# Mutating a nanobody against thymidylate synthase

The target is thymidylate synthase from Cyanophyceae, possibly a single domain of it: MPTITALPRLYKPLIKPNQVICGTGQTAVVTGWTVRHTVAKHLQSHEYAAIGQLYSPTRGISALLRNLLANPQVRFLVLINATKEDRNAGAITCLQDFFEKGFEPGKTDTGRPCWLIRSEAPGYIDHEIAPEALQHLRQSLQIQLTPSISEAMAAVRHFAERDPL

The starting nanobody, numbered sequentially along its chain, is: QVQLQESGGGLVQSGGSLRLSCAASRNSFIMLSMGWYRQAPGNQRELVASIFSNGNIKYVDSVKGRFTISRDIAENTVYLQMNSLNPEDTAVYYCKGLFFNGDGFYVYWGKGTQVTVSS

Modelled complex:
């Protein structure tokens, strides 16, 4: 098949594809502890690229980043920090801090090398992900944190109205 | 495996314009970004402009409003239109491409093209 096209592209997760709801849009949604189907049932599949959950700042961020690297059509990332569980876990805030504050070489709490997110919460990224790839993600995506599902829906629909670049 | 071919450099008077091109060889990688860096003698290589596969664009402040990066997806080519050039823009301009094959992340550089702006 031809490799290059300007047509909308279905999001294709490399890691844990059963845990991601995929669409043809340009916004990825990170739902935190909110069940991803709760968000998806109010959207059309062309309005989002992906809807997935992130529970912990020390687990799951690397899989999310690897999937984003495989899907470079994504322009926007909407983060949902809507529940007490989200706020207690700190995963959404830590992910936001990766984009805003960056990362540095470090070690996990068990002493394994990692990229340590510059955040008050401990957040880890697999050392095997090249730092150039991490900087690419930080430079290429527009991030919007939302404190409620309704604000997240509004943000997703707003971004869906923008023409692809 | 990816080769980047630059063209369009040269000598121009202050206030003039140049258009740089950078063509990437055919490849099966996902192109994440392409962009332009420059290096004047005695200085470190610095970013000028980048265009990402999603269409987002970044410029260094000193060229905003004067330089425009654009792309032709079908030709795997990125352009840098440089207007209102001044002698401080004199440098070797390098094309950089960032690519991903699903497993590894790859950076390629062009050989550079000289831009000289006379007063």
């Amino acid at each position: 098949m031809p490799t290059i096209t300007a047509l909308p592209r279905l999001y294709k997760p490399l890691i844990k594809p059963n845990q991601v709801i995929c669409g043809t849009g340009q916004t990825a949604v990170v739902t935190g502890w909110t069940v991803r189907h709760t968000v998806a049932k109010h959207l059309q599949s062309h309005e989002y690229a992906a809807i997935g959950q992130l529970y912990s700042p020390t687990r799951g961020i690397s899989a999310l980043l690897r999937n984003l690297l495989a899907n470079p059509q994504v322009r926007f990332l909407v983060l949902i920090n809507a529940t007490k569980e989200d706020r207690n876990a700190g995963a959404i805030t830590c992910l936001q801090d990766f984009f805003e504050k960056g990362f540095e070489p470090g070690k996990t709490d068990t002493g394994r090398p990692c990229w340590l997110i510059r955040s008050e919460a401990p957040g880890y990224i697999d050392h095997e992900i090249a730092p150039e790839a991490l900087q690419h993600l930080r430079q290429s995506l527009q991030i919007q944190l939302t404190p409620s599902i309704s604000e997240a829906m509004a943000a997703v629909r707003h971004f869906a109205e923008r023409d692809p670049l | 495996q990816v080769q980047l071919q630059e063209s369009g450099g040269g000598l121009v008077q202050s206030g003039g314009s140049l258009r740089l091109s950078c063509a990437a060889s055919r490849n099966s990688f996902i192109m994440l970004s392409m962009g332009w860096y420059r290096q004047a003698p005695g200085n470190q290589r610095e970013l000028v402009a980048s265009i990402f596969s999603n269409g987002n664009i970044k410029y260094v402040d000193s060229v905003k409003g004067r330089f425009t990066i654009s792309r032709d997806i079908a030709e795997n080519t990125v352009y840098l239109q440089m207007n209102s050039l001044n002698p401080e823009d004199t440098a070797v301009y390098y094309c950089k491409g960032l690519f991903f094959n699903g497993d590894g992340f790859y950076v390629y550089w062009g050989k550079g093209t000289q831009v000289t702006v006379s007063s």

Every structure and every effect on binding described here is computed, not measured.

## Round 1: V107I

Val107, in the binder's CDR3, only grazes Glu132 on a target helix. With isoleucine the design ranks better and becomes the template.

Ile107 packs against Glu132, probably because its extra carbon reaches the aliphatic part of the glutamate. Other contacts adjust too: the binder's Leu98 meets Glu132, its Phe105 reaches Ile129, and its Leu32 trades Pro72 for Leu69.

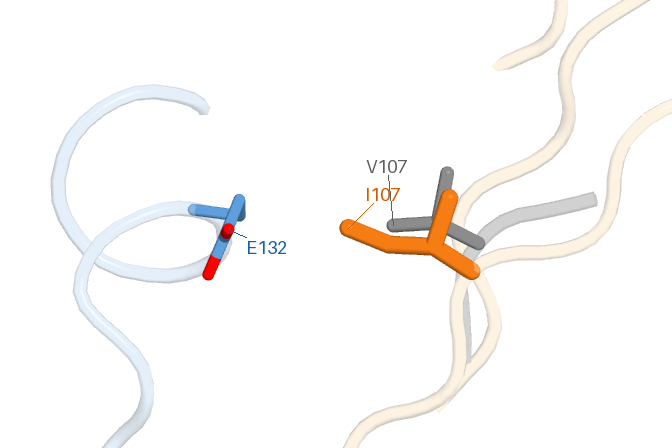
V107I beside the target's Glu132, with the old side chain in gray, the new one in orange and target residues in blue. Throughout, dashed lines are the polar contacts of just the one model drawn; the description keeps to bonds found in a majority of the models.

## Round 2: S53A

Ser53 in CDR2 rests on the target's loop residue Pro72 and hydrogen-bonds to its backbone. Removing the hydroxyl gives a predicted gain, and Ala53 is carried forward.

Alanine keeps the packing without the hydrogen bond. The binder's Leu32 returns to Pro72, while Leu98 leaves Glu132. A methyl group plausibly suits the proline ring better than a hydroxyl that must shed water to sit there.

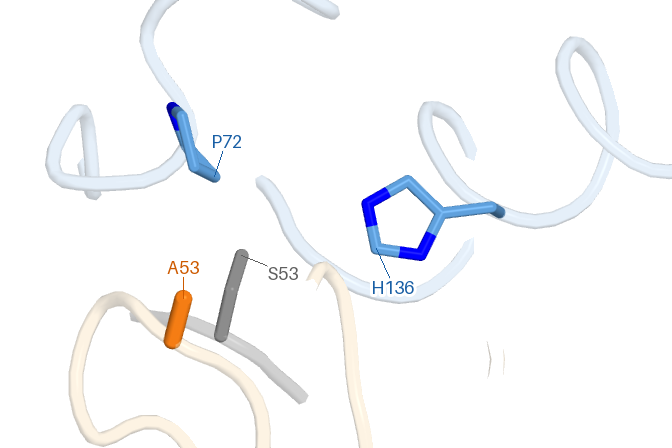
S53A with the target's Pro72 and His136.

## Round 3: N54S

Asn54 in CDR2 makes a backbone-to-backbone hydrogen bond with the target's Pro72, packs along Gln73, Val74 and Arg75, and hydrogen-bonds to the backbones of Val74 and Ser140. The serine variant is a far poorer predicted binder, so Asn54 stays.

No reliable pose emerges, leaving no new contacts to inspect. Serine is presumably too short to bridge two stretches of target backbone as the amide does.

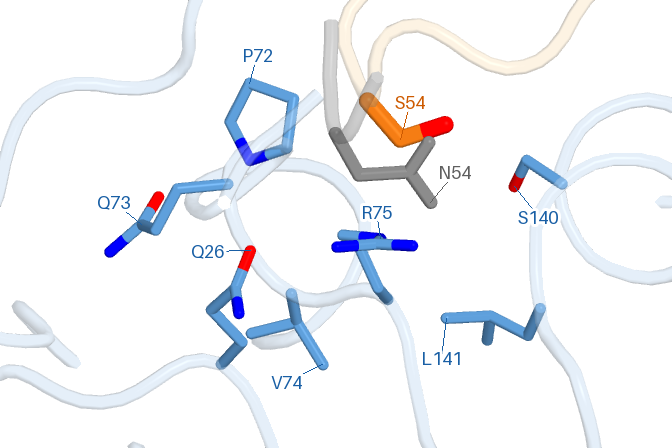
N54S among target residues including Pro72, Val74, Arg75 and Ser140.

## Round 4: N54R

Arginine now replaces the same asparagine, the link between the target's Val74 and Ser140. This design ranks worse and is set aside.

Arg54 hydrogen-bonds to His136 and the backbones of Leu68, Asn71 and Val74, and packs on Pro72, His136, Ser140 and Leu141. But the pose shifts: the binder's Ile30 and Leu32 both leave Pro72, and Leu32 also loses His136. The long side chain seems to fit only at the expense of CDR1 packing, which new contacts from the binder's Asn56 and Leu98 do not repay.

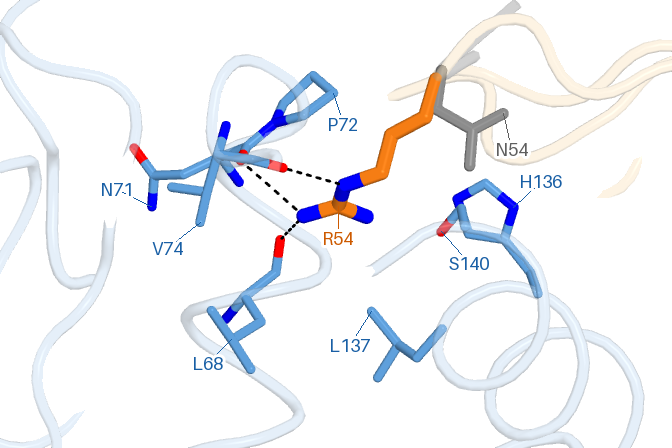
N54R near the target's Leu68, Asn71, Val74 and His136, with the old binder laid onto the new pose.

## Round 5: F100Y

Phe100 in CDR3 covers a nonpolar target patch formed by the loop residue Leu14 and the helical Leu69 and Ala70. Tyrosine ranks about the same, and the template is unchanged.

Tyr100 keeps only the Leu69 contact. The aromatic ring may be what matters, with the hydroxyl adding nothing useful.

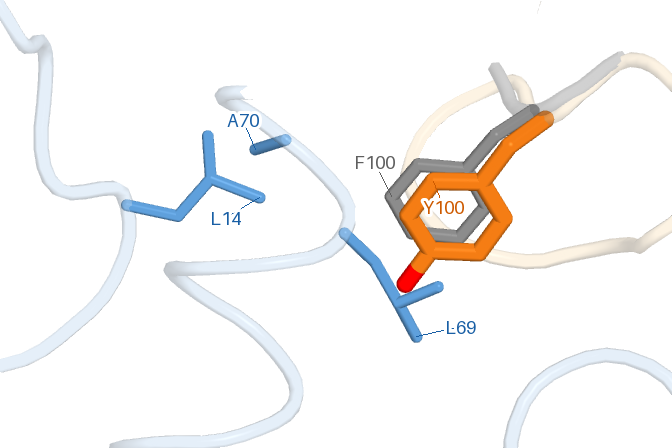
F100Y against the target's Leu14, Leu69 and Ala70.

## Round 6: F105V

Phe105, also in CDR3, lies on the target's Ala130 and Ala133. The valine variant is predicted to bind better and takes over as the template.

Val105 holds on to Ala133 and exchanges Ala130 for Leu69. A compact hydrophobic side chain may settle against these helices more easily than a bulky ring.

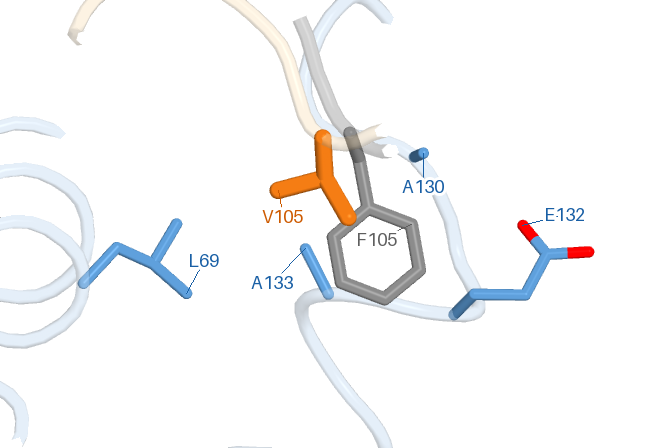
F105V with the target's Leu69, Ala130, Glu132 and Ala133.

## Round 7: L32I

Leu32 in CDR1 touches the target's Leu69, Pro72 and His136. Swapping it for its isomer brings a large predicted loss, and leucine is retained.

The complex can no longer be modelled with confidence. Size and hydrophobicity are essentially unchanged, so shape is the likely cause: isoleucine branches next to the backbone, which could crowd its neighbours or disturb the loop.

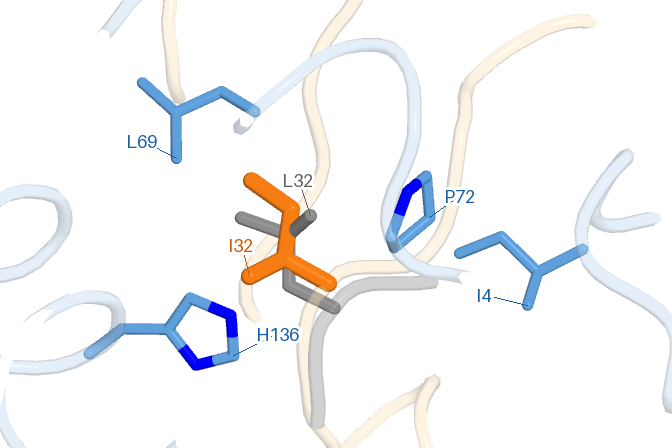
L32I near the target's Leu69, Pro72 and His136.

## Round 8: F100Y

Tyrosine again replaces Phe100 over the target's Leu14, Leu69 and Ala70, now with Val105 in the template. Predicted binding is essentially unchanged, and Phe100 remains.

This time Tyr100 touches both Leu69 and Ala70. The binder's Val105 loses Leu69, and its framework residue Ile73 picks up the target's Ala6. In both backgrounds, the two rings appear roughly interchangeable.

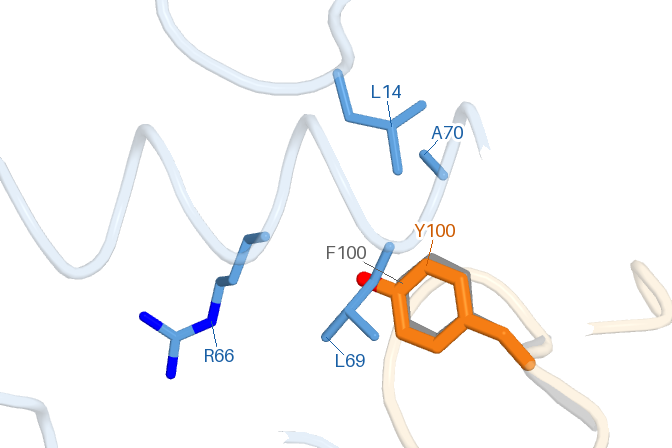
F100Y with the target's Leu14, Arg66, Leu69 and Ala70.

## Round 9: F52G

Phe52 in CDR2 lies across His136, Gln139 and Ser140 on a target helix. Removing its side chain is expected to hurt, and the mutation is dropped.

Gly52 makes no lasting contact, and the binder's Asn56 loses its hydrogen bond to the Ser140 backbone. The ring probably both covers the helix and steadies the rest of CDR2.

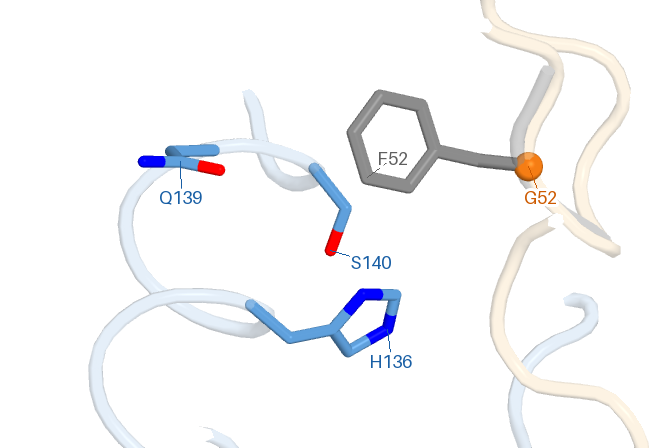
F52G opposite the target's His136, Gln139 and Ser140.

## Round 10: G55V

Gly55 in CDR2 just brushes Leu165, the target's last residue. With valine here the design ranks far worse, so glycine stays.

There is no trustworthy pose, and so slight an original contact cannot explain the loss. Glycine may permit a backbone turn that a β-branched residue resists, and straining that turn could displace the neighbouring Asn54.

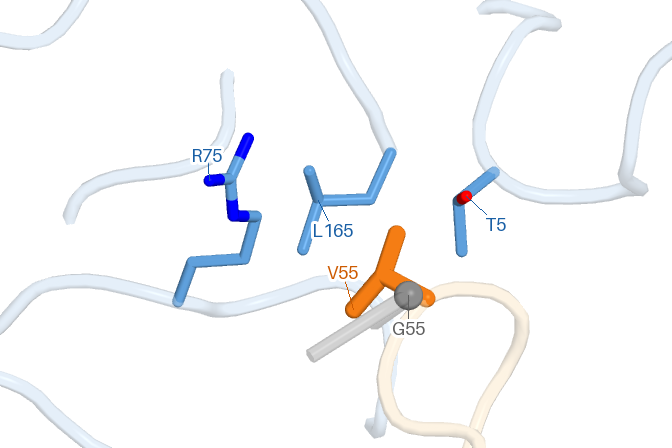
G55V near the target's Thr5, Arg75 and Leu165.

## Round 11: F100Q

Glutamine takes the place of Phe100 on the target's Leu14, Leu69 and Ala70. The result is a poorer predicted binder, which is not kept.

Gln100 touches only Leu69, and the binder's Val105 loses that residue. Tyrosine shed similar contacts without penalty, so contacts alone do not explain the difference. A flexible, polar amide likely covers this greasy patch less well than either ring.

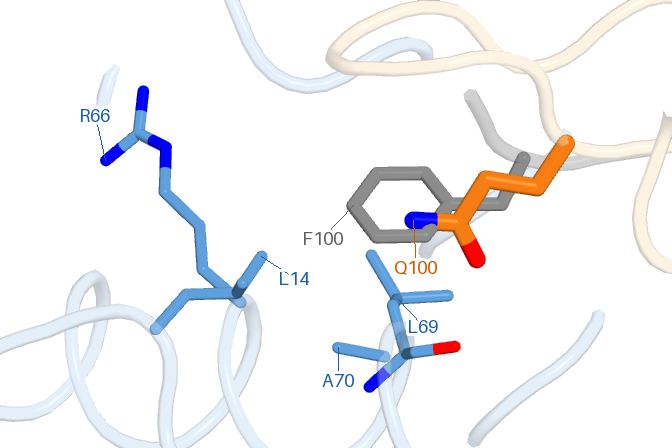
F100Q facing the target's Leu14, Arg66, Leu69 and Ala70.

## Round 12: N56F

Asn56 in CDR2 hydrogen-bonds to the backbone of the target's Ser140 and packs on Leu165. Phenylalanine gives neither a predicted gain nor a loss, and the template stands.

Phe56 packs on Arg75, Phe76 and Ser140. This new packing seems roughly to offset the lost hydrogen bond and Leu165 contact.

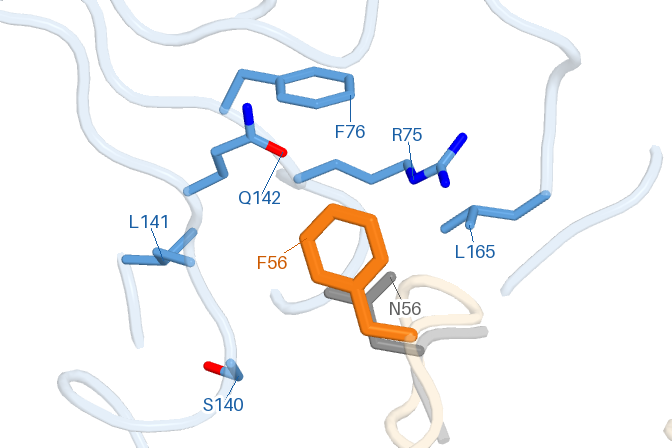
N56F among target residues including Arg75, Phe76, Ser140 and Leu165.

## Round 13: N56R

Asn56, with its hydrogen bond to the target's Ser140 and its contact with Leu165, is changed to arginine. This is a better predicted binder, and Arg56 joins the template.

Arg56 hydrogen-bonds to the Gln139 backbone and packs on Ser140. It may succeed by combining the bonding that asparagine offers with the packing that phenylalanine offers, and positive charge generally suits the carbonyls at a helix's C-terminal end. The binder's Val105 loses Leu69, so that contact looks dispensable.

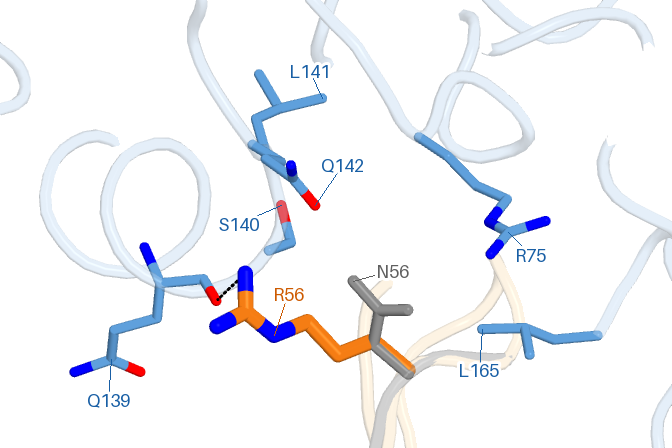
N56R beside target residues including Gln139, Ser140 and Leu165.

## Round 14: F100P

Proline replaces Phe100, the ring lying on the target's Leu14, Leu69 and Ala70. The design is predicted to bind much worse, and phenylalanine is kept.

Pro100 has no stable contact with the target, the pose moves, and the binder's Ile30 comes off Ala70. Proline lacks the reach of an aromatic side chain, and its constrained backbone may also reshape CDR3.

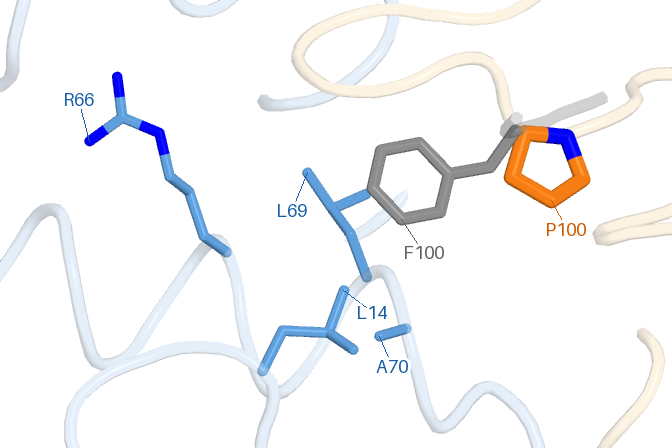
F100P with the target's Leu14, Arg66, Leu69 and Ala70.

## Round 15: I57L

Ile57 in CDR2 has no persistent contact with the target. Leucine ranks level with the template and is not adopted.

Leu57 makes no such contact either, which probably explains why this isomer swap matters so much less than L32I.

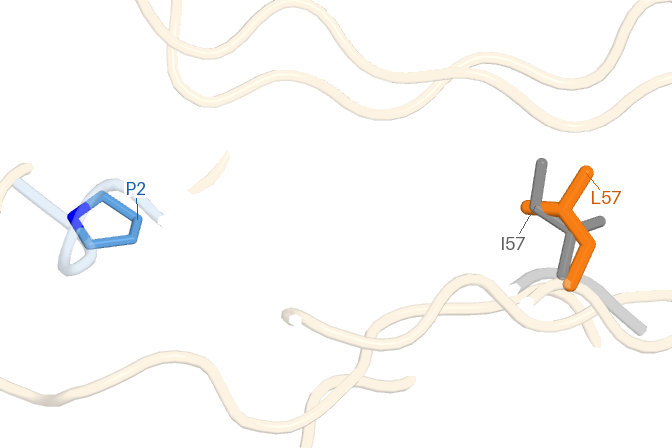
I57L with the target's Pro2.

## The final design: S53A/N56R/F105V/V107I

The best design is the template from round 13, which ranks far better than the starting nanobody and has a confidently predicted interface.

Its sequence is: QVQLQESGGGLVQSGGSLRLSCAASRNSFIMLSMGWYRQAPGNQRELVASIFANGRIKYVDSVKGRFTISRDIAENTVYLQMNSLNPEDTAVYYCKGLFFNGDGVYIYWGKGTQVTVSS

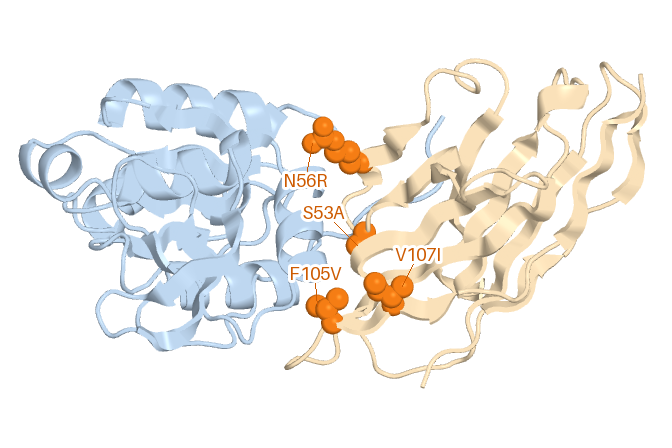
The whole final complex, with the target in pale blue, the binder in pale orange and the side chains that differ from the start as orange spheres.

## What this target wants from a binder

The predictions favor a CDR2 fitted closely between the target's Pro72–Arg75 loop and its His136–Ser140 helix. Asn54 bridges their backbones, Gly55 likely allows the necessary turn, and Phe52 covers the helix. Position 53 does better with a methyl than a hydroxyl against Pro72, and position 56 does best with arginine reaching the Gln139 backbone.

On the neighbouring nonpolar surface, the models favor leucine at binder position 32, against Pro72 and His136, and an aromatic ring at 100, over Leu69 and Ala70. Along the target helix, they prefer a compact valine at 105 on Ala133 and isoleucine at 107 on Glu132. The binder's Ile30, Lys58, Arg71, Ile73 and Leu98 also make contacts, but their preferences are untested.

The mutations expected to hurt are those that shorten or lengthen Asn54, put valine at 55 or isoleucine at 32, or remove the aromatic ring at 52 or 100. Extra hydrogen bonds offer little predicted benefit if making them pulls the binder off its existing packing.